Scientist: The binder covers a mostly helical surface of translocase of outer mitochondrial membrane 34, from Clupeocephala, where hydrophobic patches lie among charged side chains.

The target sequence is: SKMGESEKQKEEGNSLFKAGDMQGAACCYTQALKLSDSPADSAVLHRNRSACYLKLEEYSKAEADASKGPTASTLFIGSPAHIKVSLLLL

The starting minibinder, 69 residues long, is: SDEERILIRVRILIRIFQNGDPPEEMARALFDGFDDDDLDIIEEIIENNPEVPPGIKRRLLSLIRRRRR

In silico complex, binder last:
């Protein structure tokens, strides 16, 4: 089924992440996202892919995926004004 | 700059954990590549940023401190 295949792709991505192959892991999470029809499953896949992109130093992609969670809490971190406030607190 | 890069990484780390606590291996791997000086900076940013939810703050600080042990 598509749900079973999505889970299989997610688990393959997890294995590649453990092995240090962040590009391969991100690819697997992308394929799992295409097969997913559950918002909860998709949020987990986005979180996992954001971790891959962070390790690859692809910060724009990492932040985009991190913002697609079920609680897209942009109030804490997401704007340039929040970046300025964080810098001032240093 | 190195400081801006650290701040960007910290911002993304906070958002990742807000979307659900990652598996322990993934959580630890997210802190790989920081030396002790970087970890000191990150710890200070997290501890002194009032916008970080307390549960996430505790989790991130625990990971940083385990990294050094």

How do they meet?

Colleague: The binder's first helix lies across target A51, L54, Y59 and E63. Its second helix covers target F17 and K18, and its third reaches target L90. All structures and outcomes here are computed rather than measured, so real binding may differ.

Scientist: Does P22F/D32E make it a weaker binder?

Colleague: No, a stronger one by prediction, and this variant becomes the incumbent. The loop phenylalanine rests on target R47, as proline did, while E32 in helix 2 gains a backbone hydrogen bond to target K55. Binder D21 forms a salt bridge with R47, and binder R9 replaces R5 in bonding to target E57 and Y59. Neither substitution can take sole credit.

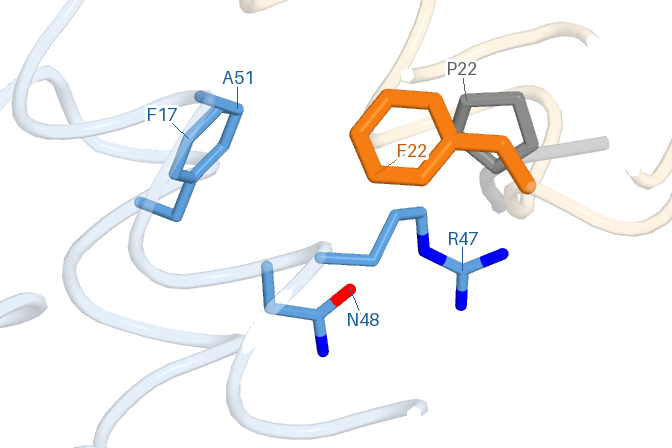
P22F is shown with the old side chain gray, the new one orange, and target F17, R47, N48 and A51 blue. The close-ups each come from a single predicted structure, whose polar contacts are dashed; some don't hold up in repeat predictions, and the text doesn't count them.

Scientist: In your opinion, does D21Y/A29W/I41A push affinity up or down?

Colleague: Far down, the model predicts. Loop residue 21 trades its salt bridge with target R47 for a backbone hydrogen bond, and residue 41 in helix 3 loses a faint contact with target L87. The tryptophan in helix 2 reaches target K18 and K55 as well as F17, but apparently that extra contact does not compensate.

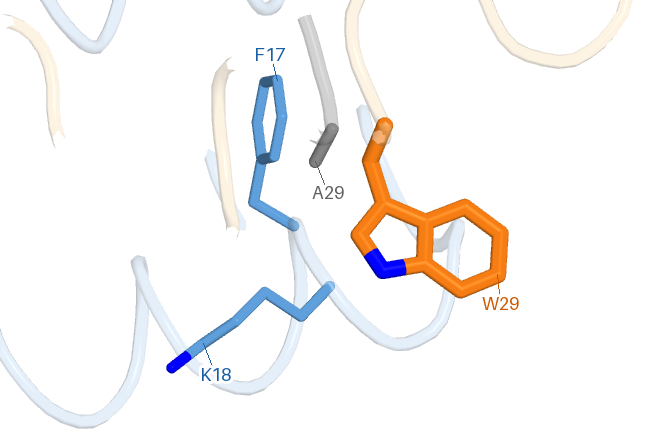
A29W is shown beside target F17 and K18.

Scientist: Is E3L/R15K/R68L likely to strengthen binding?

Colleague: Yes, stronger binding is predicted, and all three substitutions enter the incumbent. In helix 1, L3 settles against target L87, which glutamate only grazed. K15 keeps arginine's contact with target A66, adding a salt bridge to E63 and a hydrogen bond to S67. Both matches plausibly help, although binder D21 loses its salt bridge. Residue 68, in helix 4, has no lasting target contact either way.

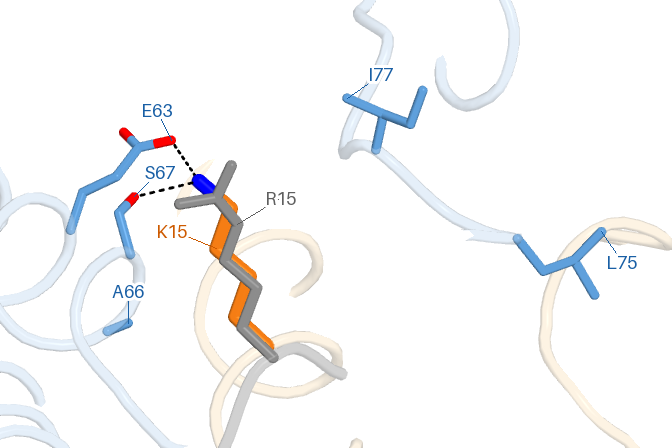
R15K is shown with target E63, A66 and S67.

Scientist: Which direction does binding move with Q18L/N49S?

Colleague: Nowhere; predicted binding stays about flat, so the incumbent stands. At the end of helix 1, residue 18 exchanges glancing contacts with target T71 and S73 for packing against L75. Loop residue 49 remains on the fringe. An added hydrophobic contact at this edge seems to offer little.

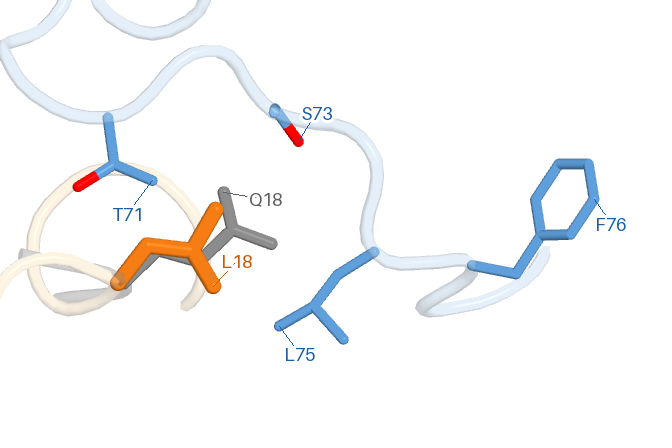
Q18L is shown near target T71, S73, L75 and F76.

Scientist: Assess whether R9E/L30A is likely to gain or lose affinity.

Colleague: It is expected to lose a great deal. Residue 9 still touches target L54 and Y59, but its salt bridge with target E57 disappears, leaving like charges near each other. In helix 2, alanine gives up leucine's packing against target F17, A51 and K55, making just a backbone hydrogen bond to K55. Either loss could matter.

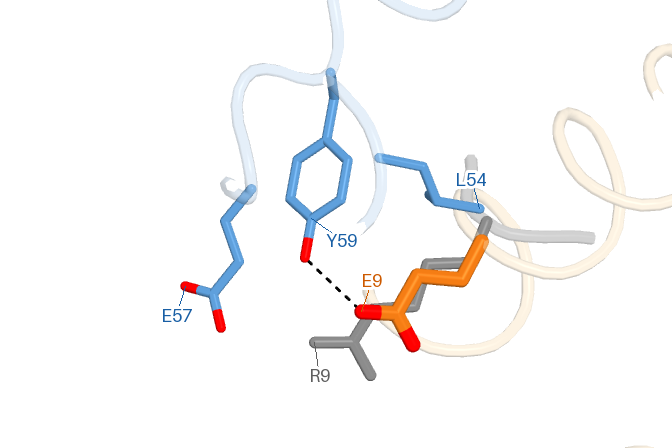
R9E is shown with target L54, E57 and Y59.

Scientist: Would I14K/K15E/I16P disrupt binding?

Colleague: Yes, severe disruption is predicted, and the model cannot place the binder reliably. In the incumbent, I14 has no persistent target contact, K15 pairs with target E63, and I16 nestles against target R47, S50 and A51. Glutamate could repel E63, and proline probably distorts helix 1.

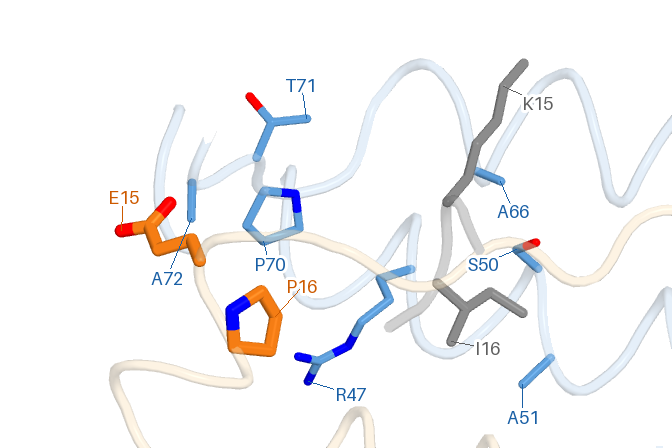
I16P and K15E are overlaid on the earlier design's pose, near target R47, S50, A51 and A66.

Scientist: Does F22R/E51D make this a weaker binder?

Colleague: Yes, much weaker in the prediction, with no dependable bound arrangement. Both positions are in loops, where F22 lies against target R47 and E51 against target H82. Arginine would bring a positive charge beside R47, and the shorter aspartate might fall short of H82, though both explanations are inferences.

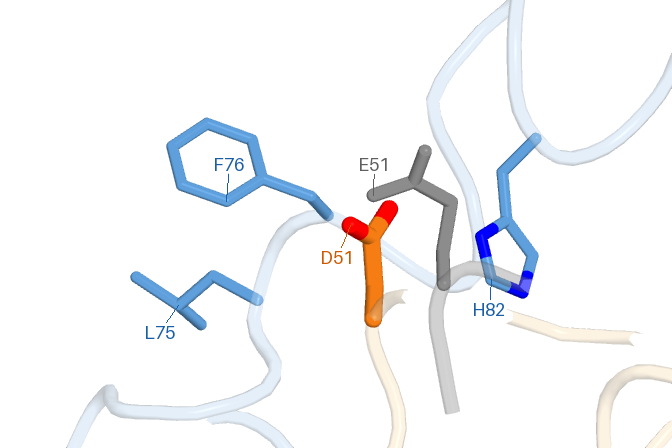
E51D is shown near target L75, F76 and H82.

Scientist: What is your view on I16L/L30V: affinity up or down?

Colleague: Down, as modelled. Leucine at 16 keeps target R47 and A51 but loses S50. Valine at 30 only skims target F17, A51 and K55, where leucine sat snugly. Both substitutions preserve hydrophobicity, which suggests that shape and reach also count here.

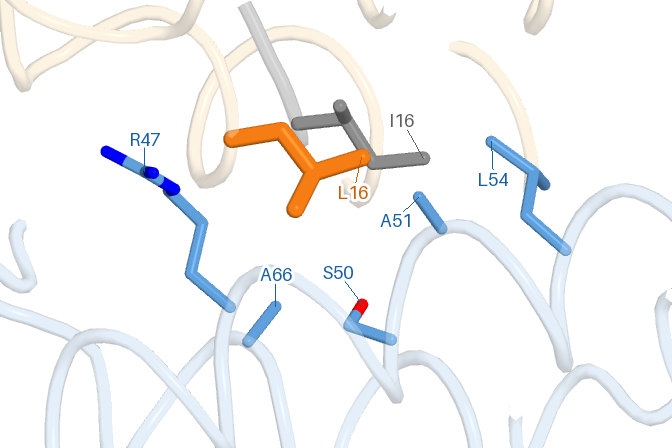
I16L is shown among target R47, S50, A51 and L54.

Scientist: Is R9M/M26R/E44L likely to strengthen binding?

Colleague: No, it is predicted to weaken binding greatly, leaving the binder's placement uncertain. Methionine cannot reproduce R9's salt bridge to target E57. Binder M26 lies among target N14, F17, K18 and N48, where arginine might be repelled by the lysine. E44 in helix 3 contacts target L90, which should suit leucine, but this step cannot separate the effects.

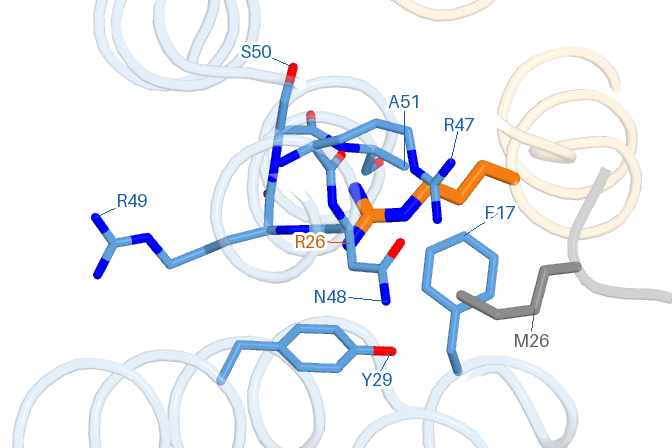
M26R is overlaid on the earlier design's pose, near target F17, Y29, R47 and N48.

Scientist: Which way does binding move with Q18E/M26L?

Colleague: Computed binding stays roughly level, and neither substitution is kept. E18 rests on target S73, which glutamine merely brushed. L26 holds target N14, F17 and K18 while losing N48, and binder D21 regains its salt bridge with target R47. Position 26 seems to accept another medium-sized hydrophobic residue.

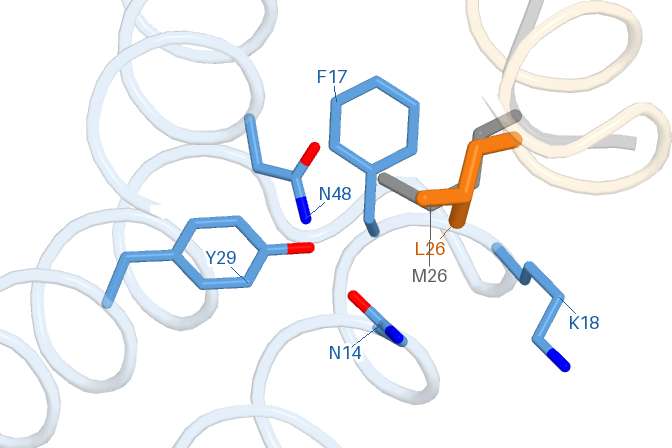
M26L is shown with target N14, F17, K18 and N48.

Scientist: Assess whether K15N/I16Y/L30W should gain or lose affinity.

Colleague: A large loss is expected, and no trustworthy complex emerges. Asparagine lacks the charge that pairs K15 with target E63. Binder I16 and L30 both sit against target A51, so large aromatic rings there may hold the helices away from the surface.

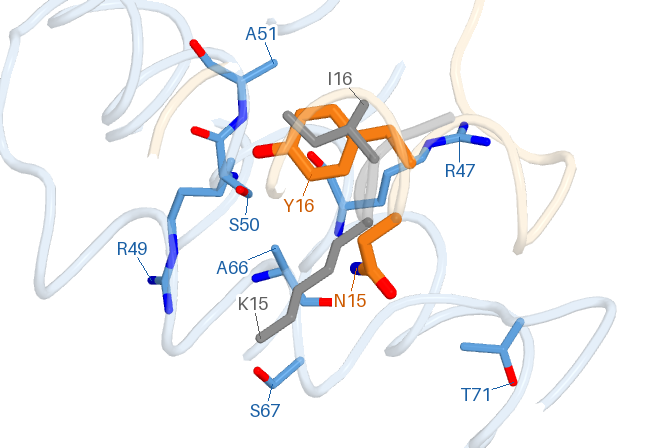
I16Y and K15N are overlaid on the earlier design's pose, near target R47, A51, A66 and S67.

Scientist: Would L7W/I45V/P53M disrupt binding?

Colleague: No, modelled binding looks largely undisturbed, and the incumbent stays. W7 in helix 1 keeps target I83 but loses L87. V45 in helix 3 also leaves L87 and only grazes I83. Loop residue 53 contacts target L75 before and after. This side of the interface appears fairly tolerant of hydrophobic exchanges.

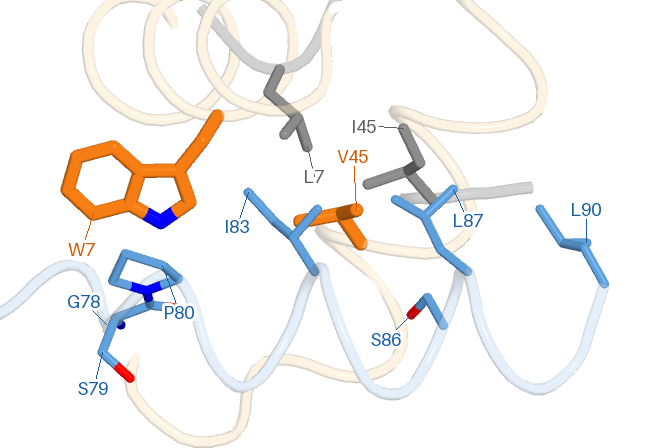
L7W and I45V are shown near target I83, S86, L87 and L90.

Scientist: Does M26Y/L30Q weaken the binder?

Colleague: Yes, predicted binding is far weaker, and the new contacts cannot be assigned with confidence. In the incumbent, M26 and L30 both press on target F17 from helix 2. Tyrosine may be too bulky, while glutamine would put a polar amide into a largely hydrophobic contact.

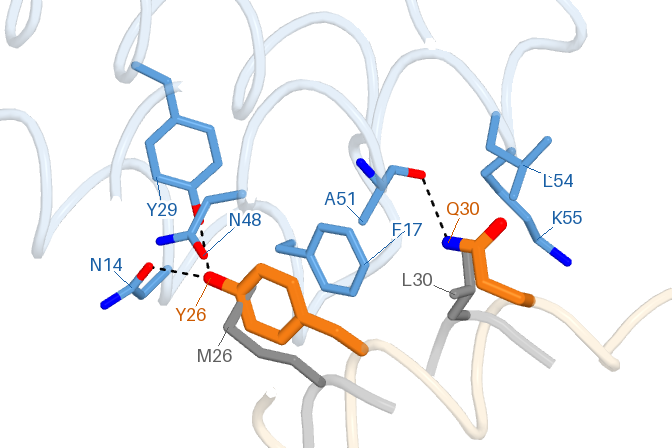
M26Y and L30Q are shown with target F17, N48, A51 and K55.

Scientist: Do you think I16S/E32N pushes affinity up or down?

Colleague: Sharply down by prediction, with no settled binding position. Binder E32 only brushes target K55 in the incumbent, whereas I16 fills the space by target R47, S50 and A51. The small, polar serine is therefore the likelier cause, though this step does not isolate it.

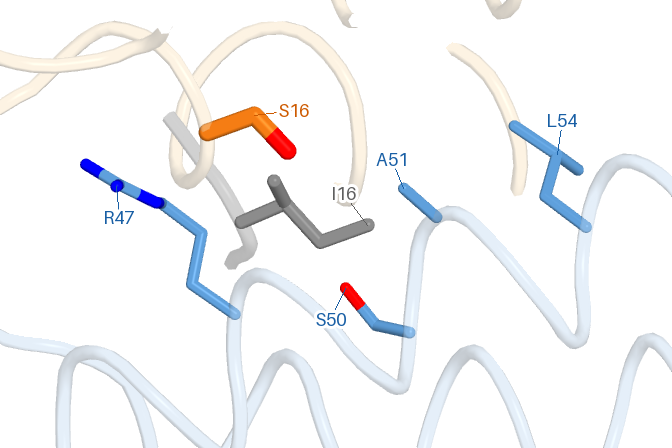
I16S is shown beside target R47, S50, A51 and L54.

Scientist: Is I12M/N49H likely to strengthen binding?

Colleague: No, the model expects weaker binding. In helix 1, methionine keeps isoleucine's contacts with target L54, A62 and E63 but loses Y59. Nearby, binder R11 and K15 lose some packing, although binder I16 and N19 gain some. Residue 49 stays peripheral. Branched isoleucine may seat this helix better than flexible methionine.

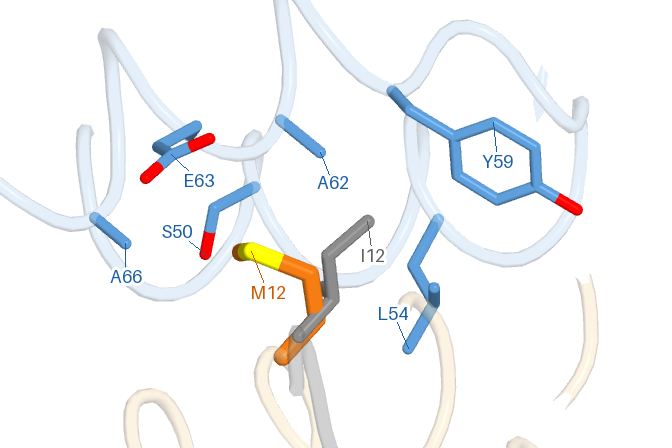
I12M is shown among target L54, Y59, A62 and E63.

Scientist: Which direction does binding move with I16Y/F22L?

Colleague: Steeply downward in the prediction, without a credible docked structure. Binder I16 and F22 share target R47 as a partner. Tyrosine may overcrowd the site at 16, as suspected in the earlier step containing it, but losing the ring at 22 could also contribute.

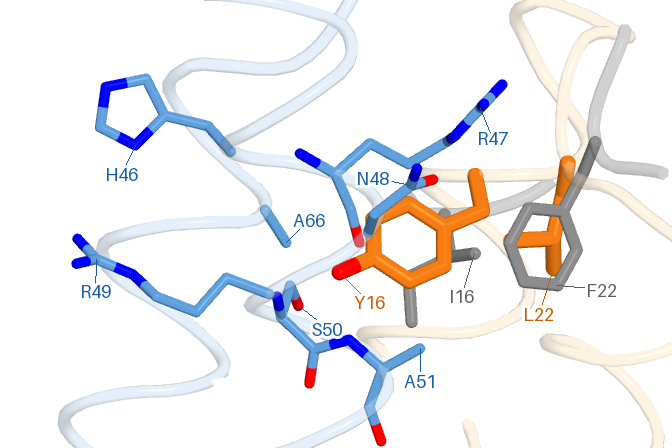
I16Y and F22L are overlaid on the earlier design's pose, near target R47, N48, S50 and A51.

Scientist: Which design comes out best overall?

Colleague: The incumbent carrying E3L/R15K/P22F/D32E/R68L, which is predicted to bind better than the start and has a confidently modelled interface.

Its sequence is: SDLERILIRVRILIKIFQNGDFPEEMARALFEGFDDDDLDIIEEIIENNPEVPPGIKRRLLSLIRRRLR

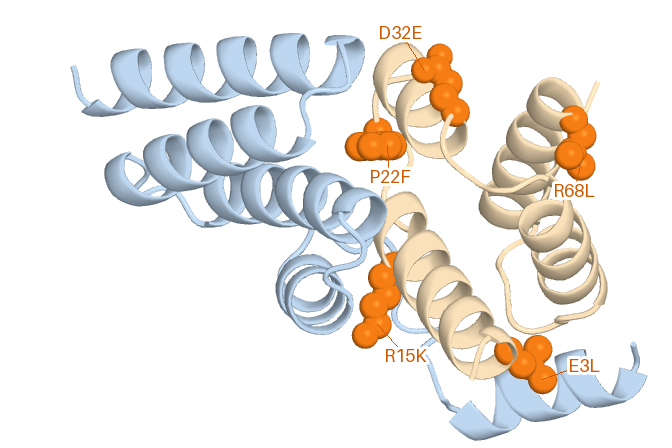
The whole final complex is shown with the target pale blue, the binder pale orange, and side chains that differ from the start as orange spheres.

Scientist: What does this target want from a binder?

Colleague: The predictions favor a closely fitted hydrophobic core on the first two helices: binder I12 against target L54 and Y59, I16 against target R47, S50 and A51, and L30 with methionine or leucine at 26 against target F17. Around it they favor complementary charges, with binder R9 facing target E57, R11 and K15 facing target E63, and E25 facing target K18. Binder F22 on target R47 and binder L3 on target L87 accompany the gains, while binder positions 7, 18, 45 and 53 look more forgiving.

Because the substitutions come in groups, each preference is an inference. Still, the predictions argue against reversing the charge at binder positions 9 or 15, putting arginine at 22 or 26, and making 16 or 30 smaller, bulkier or polar. Even conservative replacements at 12, 16 and 30 come with weaker predicted binding.